Client: The target is a YtkA-like domain-containing protein from Myxococcota.

Target sequence: MAAKRAAGVFALALLLATACGDAASDEATLGTLQNDGPVRVSSQARVDVELRPTAPIKLGKNTVVVSFPANAHVELASASALMPAHGHGSPAPKIERGDEGEFLIRDLVLYMSGRWELRLGLRVDARDDEVIVAVDVP

Starting binder sequence: MSREERERRAREQNAFEYGVAEGFVDLLFALARLGLLERLTEDDESRLYKAFYAANYRPFQAAQAQ

Computed backbone of the complex, before any changes:
């Protein structure tokens, strides 16, 4: 269910943008992708996640490498991006499996400048989990 | 409608939305080159996107009905 949900964290971030992220610590932690440097965050179930854009985040197509700890048995089941301020969503990107614990999100089209949320659905040992990462498009 | 038909329509919808998203990016770059993008607020861009999407959606629906 959605109790301390990361999606709710950013939807709730309407209120939390001013209070700054006391999203019940058990919710996804905000990190921001904006350049090509890696961002490390934790999922709602506290799985460590690293996101590394292959190039600086830009208007248009983006590719992001998503990495999980070795032997964590994590699958990246879904990815979507939306702009909470406007209710816009991007088309579903492609997810490609890489080496163990690594996935590639391709064709992530961010078609407006501003703040997006990249929402990742994870599957960890048959349990659903979620990560929400802020993305700034210049 | 069969499962296969639903999946095909979903793929077509996603391809349409991808095309609209890429086209809109091209539009924004064109506006920027003309010095017009800076005159738009973020809310203006959102309204423009919705209009752009709607203008393309009608032909897309017509093609699917064939």
């Amino acid at each position: 269910m959605a109790a301390k949900r990361a999606a709710g964290v950013f939807a709730l971030a309407l209120l939390l943008a001013t209070a700054c992220g006391d999203a019940a610590s058990d919710e996804a932690t905000l990190g921001t992708l904006q350049n090509d440097g890696p961002v490390r965050v934790s999922s709602q179930a506290r799985v460590d996640v690293e996101l590394r854009p292959t190039a600086p985040i830009k208007l248009g197509k983006n590719t992001v490498v998503v990495s999980f700890p070795a032997n964590a048995h994590v699958e990246l089941a879904s990815a979507s991006a939306l702009m909470p301020a406007h209710g816009h969503g991007s088309p579903a990107p492609k997810i490609e499996r890489g080496d163990e614990g690594e996935f590639l999100i391709r064709d992530l089209v961010l078609y407006m400048s501003g703040r997006w949320e990249l929402r990742l659905g994870l599957r960890v040992d048959a349990r659903d989990d979620e990560v929400i990462v802020a993305v700034d498009v210049p | 409608m069969s499962r296969e038909e639903r999946e095909r329509r979903a793929r077509e919808q996603n391809a349409f939305e991808y095309g609209v998203a890429e086209g809109f990016v091209d539009l924004l770059f064109a506006l920027a080159r003309l010095g017009l993008l800076e005159r738009l607020t973020e809310d203006d861009e959102s309204r423009l996107y919705k209009a752009f999407y709607a203008a393309n959606y009608r032909p897309f629906q017509a093609a699917q009905a064939q």

Consultant: All the structures and outcomes we discuss are computed, and none is measured.

Client: What is the expected effect of Y57E on binding?

Consultant: It is expected to enhance binding. Position 57, on the binder's second helix, makes no lasting target contact as either tyrosine or glutamate. Elsewhere, binder Y18 gains a hydrogen bond to target K61, but the contacts do not show how the edit helps. Y57E enters the parent sequence, the best design so far, on which each new edit is made.

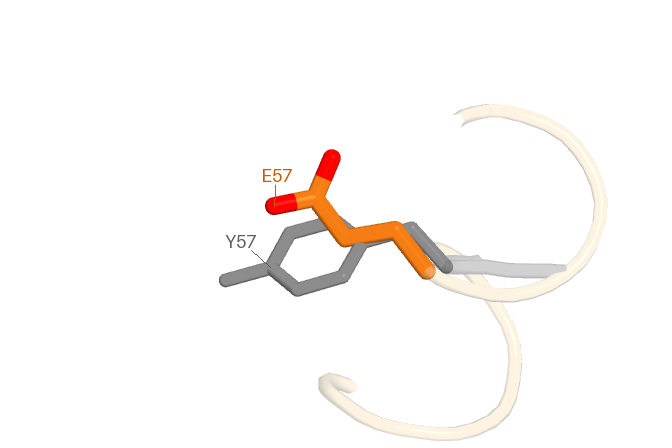
Y57E, with the old side chain gray and the new one orange; target residues are blue in close-ups, but none is near enough to appear here. Dashes in these pictures mark polar contacts in a single prediction; the text follows the consensus of the predictions, so the two can differ.

Client: Suppose I say E17F would impair recognition of the target. True?

Consultant: True, predicted recognition is severely impaired. E17, on the binder's first helix, only grazes target P91, and the variant has no reliable bound pose. Such light contact does little to explain the loss.

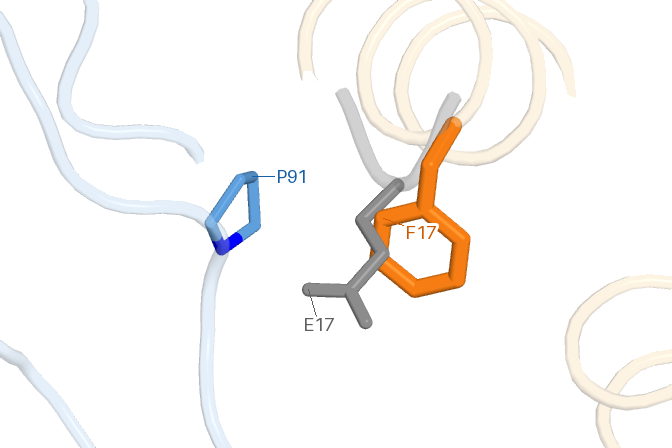
E17F overlaid on the parent's pose, beside target P91.

Client: Would E22L disrupt binding?

Consultant: Yes, predicted binding is badly disrupted. E22 on the first helix forms a salt bridge with target K61, and with leucine no dependable complex emerges. Leucine cannot pair with lysine's positive charge, which probably accounts for the loss.

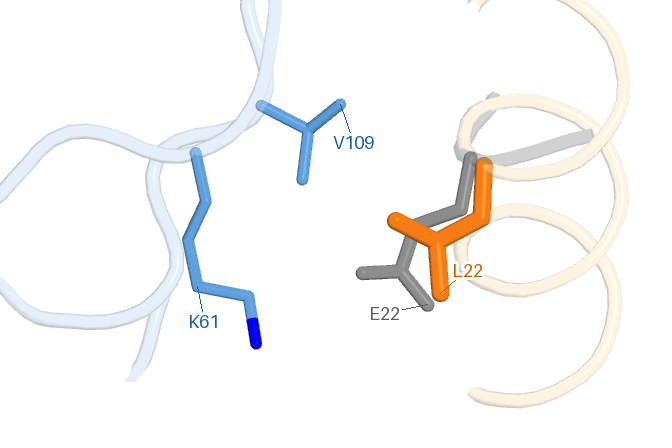
E22L overlaid on the parent's pose, with target K61 and V109.

Client: Is the Y49M variant predicted to be a stronger or weaker binder than the parent sequence?

Consultant: Much weaker, by prediction. Y49 on the second helix rests against target H88 and Y111, while the methionine variant finds no convincing placement. A flexible chain may be a poor substitute for a flat ring against these aromatic side chains.

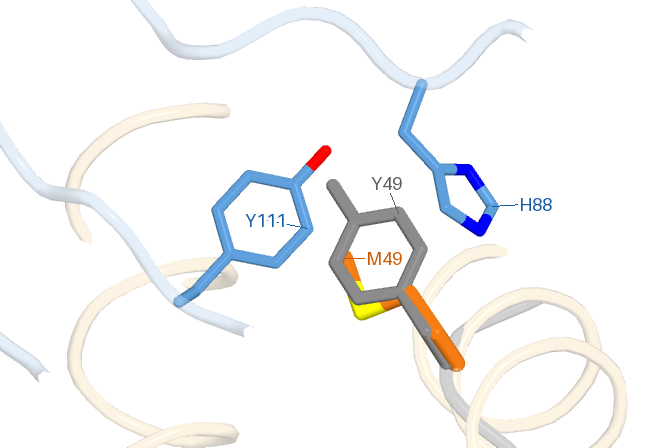
Y49M overlaid on the parent's pose, with target H88 and Y111.

Client: Is the A21Y variant expected to bind less well than the parent?

Consultant: Yes, far weaker binding is predicted. A21 on the first helix nestles against target P91, V109 and Y111. Tyrosine leaves the pose uncertain, probably because a space suited to a methyl group cannot hold a ring.

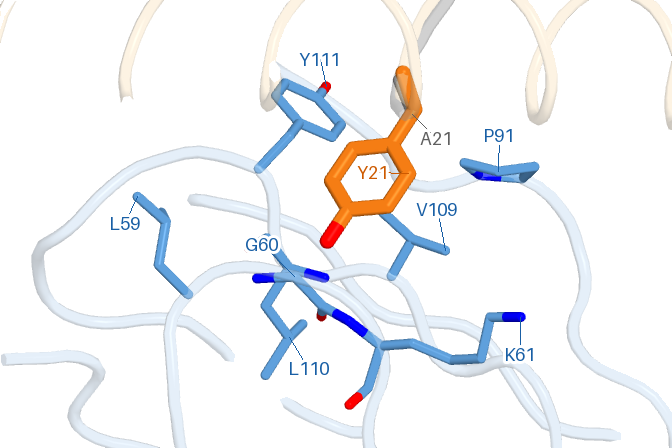
A21Y overlaid on the parent's pose, with target L59, G60, K61, P91, V109, L110 and Y111.

Client: Is the A21F variant a weaker or stronger partner for the target?

Consultant: Much weaker, the prediction suggests. Alanine's snug fit again gives way to an unresolved pose. Phenylalanine lacks tyrosine's hydroxyl and fares as poorly, which points to bulk as the shared problem.

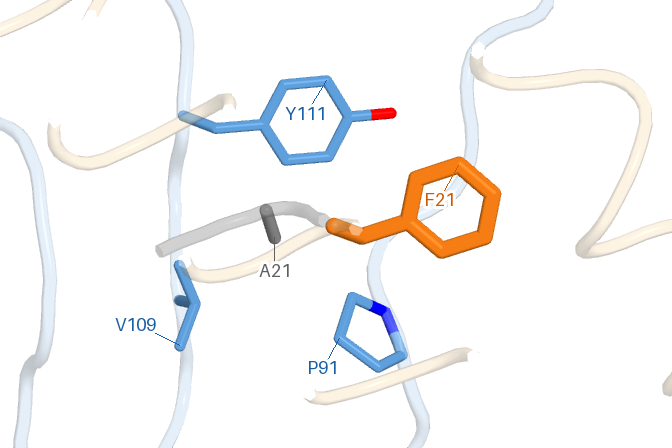
A21F overlaid on the parent's pose, with target P91, V109 and Y111.

Client: Briefly, what should Y49W do to binding?

Consultant: It is expected to diminish binding sharply. The tyrosine lies against target H88 and Y111, whereas tryptophan yields no trustworthy pose. Keeping an aromatic side chain is not enough in this parent sequence, and the contacts do not say why.

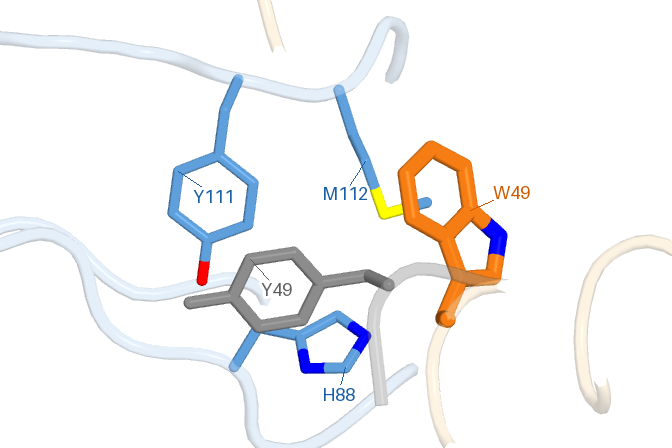
Y49W overlaid on the parent's pose, with target H88, Y111 and M112.

Client: N14F would impair recognition: true or false?

Consultant: True, modelled recognition suffers greatly. N14 on the first helix touches target A92 and hydrogen-bonds to its backbone. The variant cannot be placed with confidence, plausibly because phenylalanine's side chain has no polar group to make that bond.

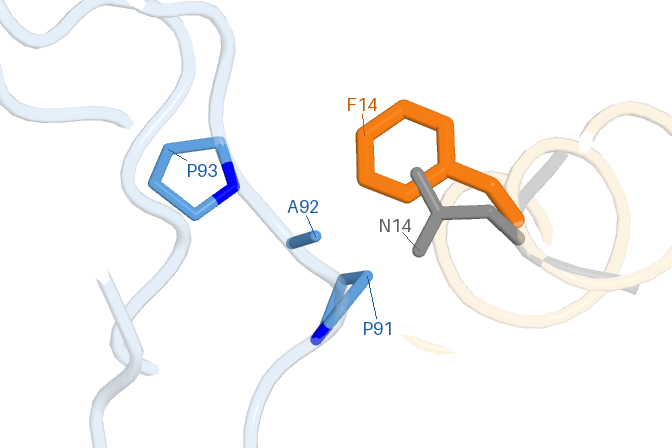
N14F overlaid on the parent's pose, with target P91, A92 and P93.

Client: Would Y49I disrupt binding to the target?

Consultant: Yes, severely, according to the prediction. No credible complex replaces the one in which tyrosine meets target H88 and Y111. Isoleucine is hydrophobic but short and branched, so it may lack the reach and flat face this spot needs.

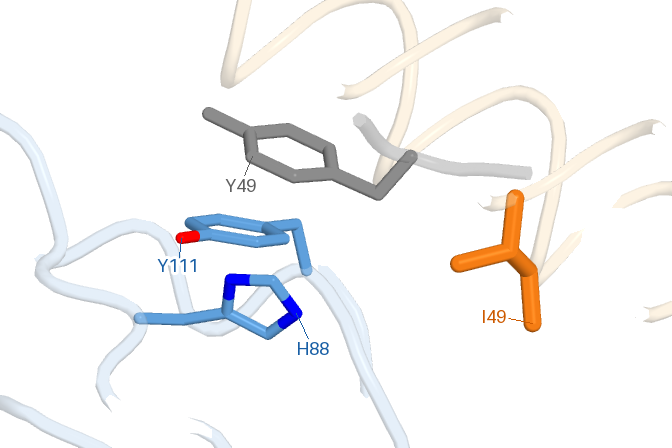
Y49I overlaid on the parent's pose, with target H88 and Y111.

Client: Is V25E expected to make a stronger or weaker binder?

Consultant: A far weaker one is predicted. V25 on the first helix sits against target G60 and Y111, and with glutamate the binder has no well-defined pose. Burying a charge in this largely nonpolar spot is probably costly.

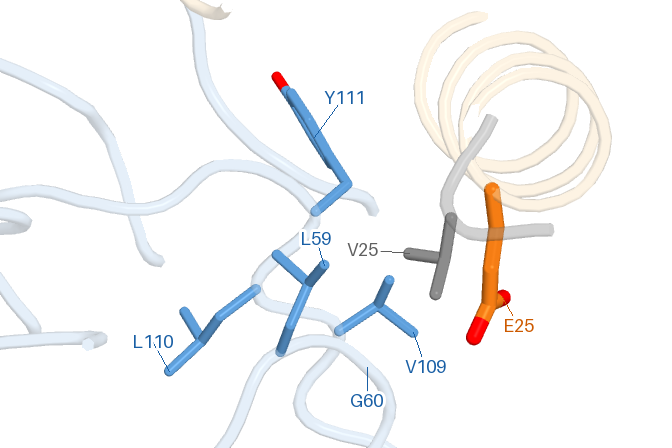
V25E, with target L59, G60, V109, L110 and Y111.

Client: Is poorer binding to be expected from S46L?

Consultant: Yes, weaker binding is predicted. S46 on the second helix touches target H86 and M112 and hydrogen-bonds to H88. Leucine lies against both histidines but loses the bond and the M112 contact. A small polar side chain seems to suit this site better.

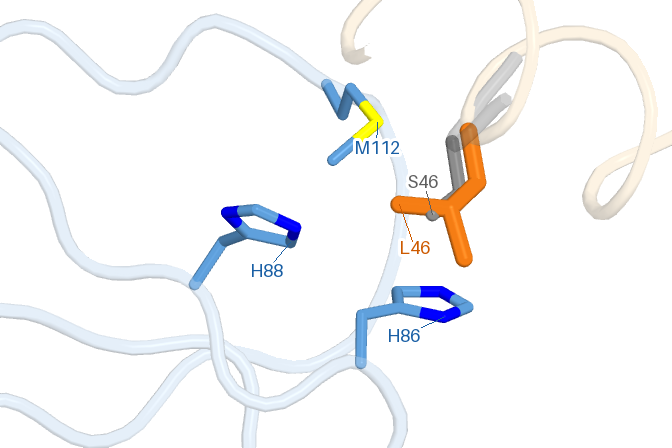
S46L, with target H86, H88 and M112.

Client: Is the E42V variant a weaker or stronger partner?

Consultant: Far weaker, it appears from the prediction. E42 on the second helix leans on target H86 and hydrogen-bonds to it, while valine gives no reliable pose. It probably has too little reach, and its side chain cannot accept a hydrogen bond.

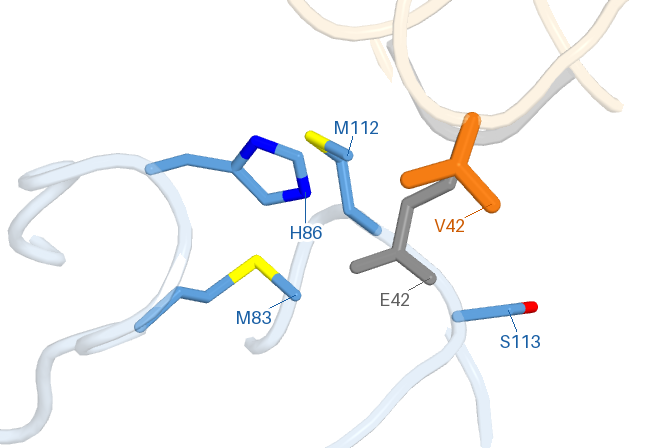
E42V overlaid on the parent's pose, with target M83, H86, M112 and S113.

Client: What effect do you expect from N14H?

Consultant: Essentially no effect on predicted binding. Histidine keeps the hydrogen bond to the backbone of target A92, and its packing shifts from A92 to P91. Binder Y18 loses its bond to target K61. Set beside N14F, this suggests a ring is acceptable here if it can hydrogen-bond. The parent keeps N14.

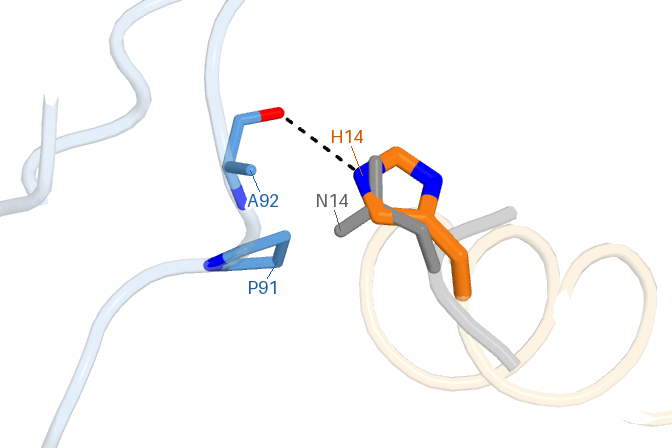
N14H, with target P91 and A92.

Client: L37R would impair recognition of the target. Is that true?

Consultant: Not true; recognition is predicted to improve. L37, in the loop between the binder's helices, has no persistent target contact. Arginine's long polar side chain reaches target S113 and hydrogen-bonds to it, likely adding an anchor. Binder Y18 also switches its hydrogen bond from target K61 to D107. L37R joins Y57E in the parent sequence.

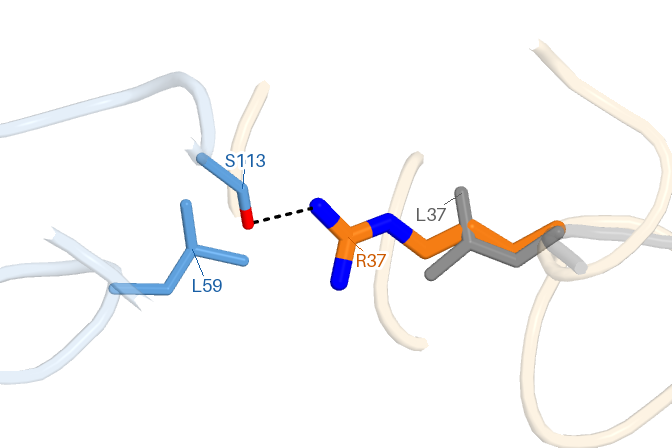
L37R, with the earlier binder overlaid on the new pose, beside target L59 and S113.

Client: Would Y49F disrupt binding?

Consultant: No, modelled binding looks undisturbed. Phenylalanine rests against target H88 and Y111 just as tyrosine does, so the hydroxyl seems dispensable. With no clear gain, Y49 stays.

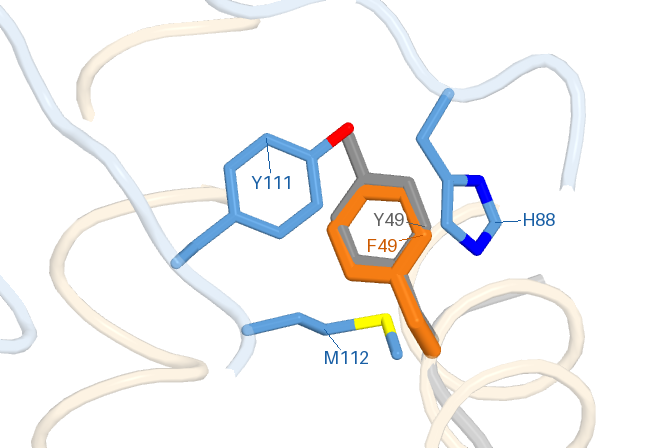
Y49F, with target H88, Y111 and M112.

Client: With R37 now in the parent sequence, is Y49W expected to give a stronger or weaker binder?

Consultant: Neither; it is predicted to be about on par. Tryptophan keeps the contacts with target H88 and Y111. Binder E17 gains contact with target P91, while binder Y18 loses its contact with target K61 and its bond to D107, and binder S46 loses a bond to target H86.

The same edit fares very poorly without L37R, so the added anchor may make this position more forgiving. That also calls for caution about methionine and isoleucine, tried only in the earlier parent. Y49 stays.

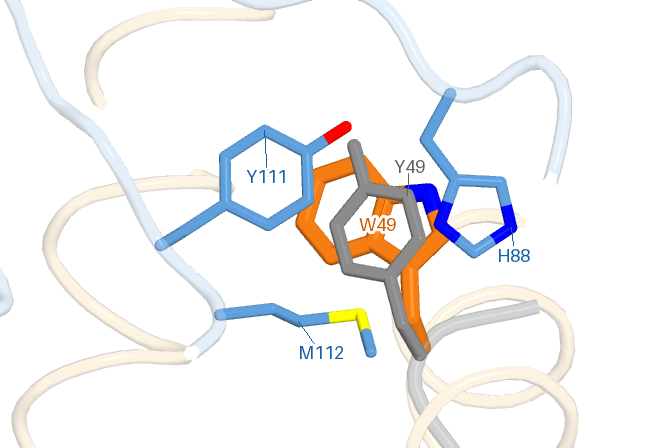
Y49W in the parent carrying R37, with target H88, Y111 and M112.

Client: Would the V25A variant be predicted to bind less well?

Consultant: Yes, much weaker binding is expected. In this parent, valine touches target L59, G60 and Y111, and alanine reaches only Y111. Binder F24 picks up target M112, evidently without compensating. Together with V25E, this suggests the site needs both nonpolar character and enough volume to fill it.

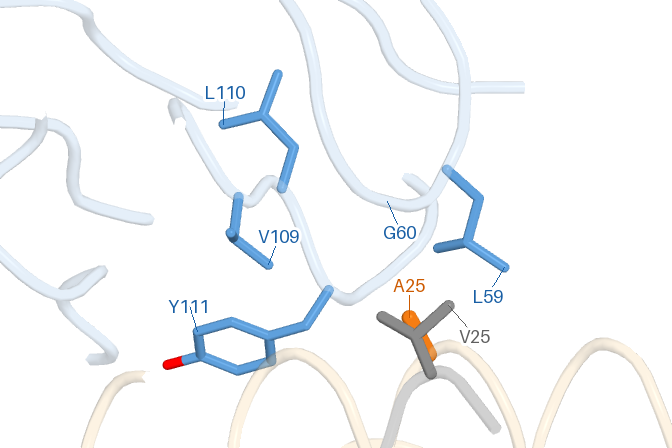
V25A, with target L59, G60, V109, L110 and Y111.

Client: Is the Y18M variant a weaker or stronger partner?

Consultant: Stronger, the prediction suggests. Y18 on the first helix contacts target K61, P91, D107 and V109, with a hydrogen bond to D107. Methionine keeps only P91 and V109, but binder E17 now packs against target P91, and binder E22 against target K61. The slimmer, flexible side chain may let its neighbours settle closer, outweighing the lost bond. Y18M is carried forward.

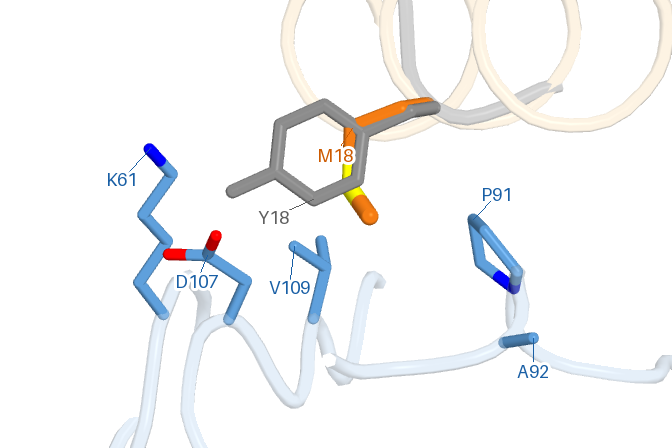
Y18M, with target K61, P91, A92, D107 and V109.

Client: Which design is best overall?

Consultant: The one with Y57E+L37R+Y18M. Its predicted binding is far better than the starting design's, and its interface is modelled with confidence.

Final sequence: MSREERERRAREQNAFEMGVAEGFVDLLFALARLGLRERLTEDDESRLYKAFYAANERPFQAAQAQ

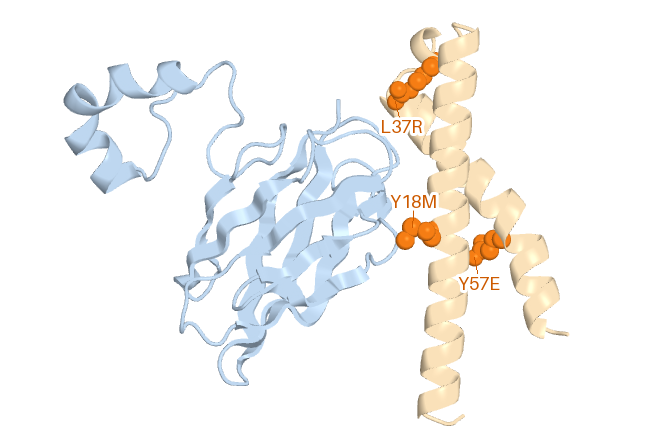
The final complex, with the target pale blue, the binder pale orange and the side chains changed from the start as orange spheres.

Client: What does this target want from a binder?

Consultant: The predictions favor a closely fitted nonpolar centre surrounded by polar anchors. On the binder's first helix, that means a small alanine at 21 against target P91, V109 and Y111, valine at 25 against target L59, G60 and Y111, and methionine over tyrosine at 18. Binder F24, L28 and F29 extend this surface, though no edit tests them. On the second helix, tyrosine at 49 suits target H88 and Y111, with phenylalanine or tryptophan comparable once R37 is present.

The favored anchors are asparagine or histidine at 14 for the backbone of target A92, glutamate at 22 for target K61, arginine at 37 for target S113, glutamate at 42 for target H86 and serine at 46 for target H88. Glutamate at 57 is favored for reasons that remain unclear.

The predictions argue against rings at 21, charge or shrinkage at 25, phenylalanine at 17 and, at least without R37, methionine, isoleucine or tryptophan at 49. They also disfavor trading a polar anchor for a purely hydrophobic side chain, which lowers predicted binding at 14, 22, 42 and 46.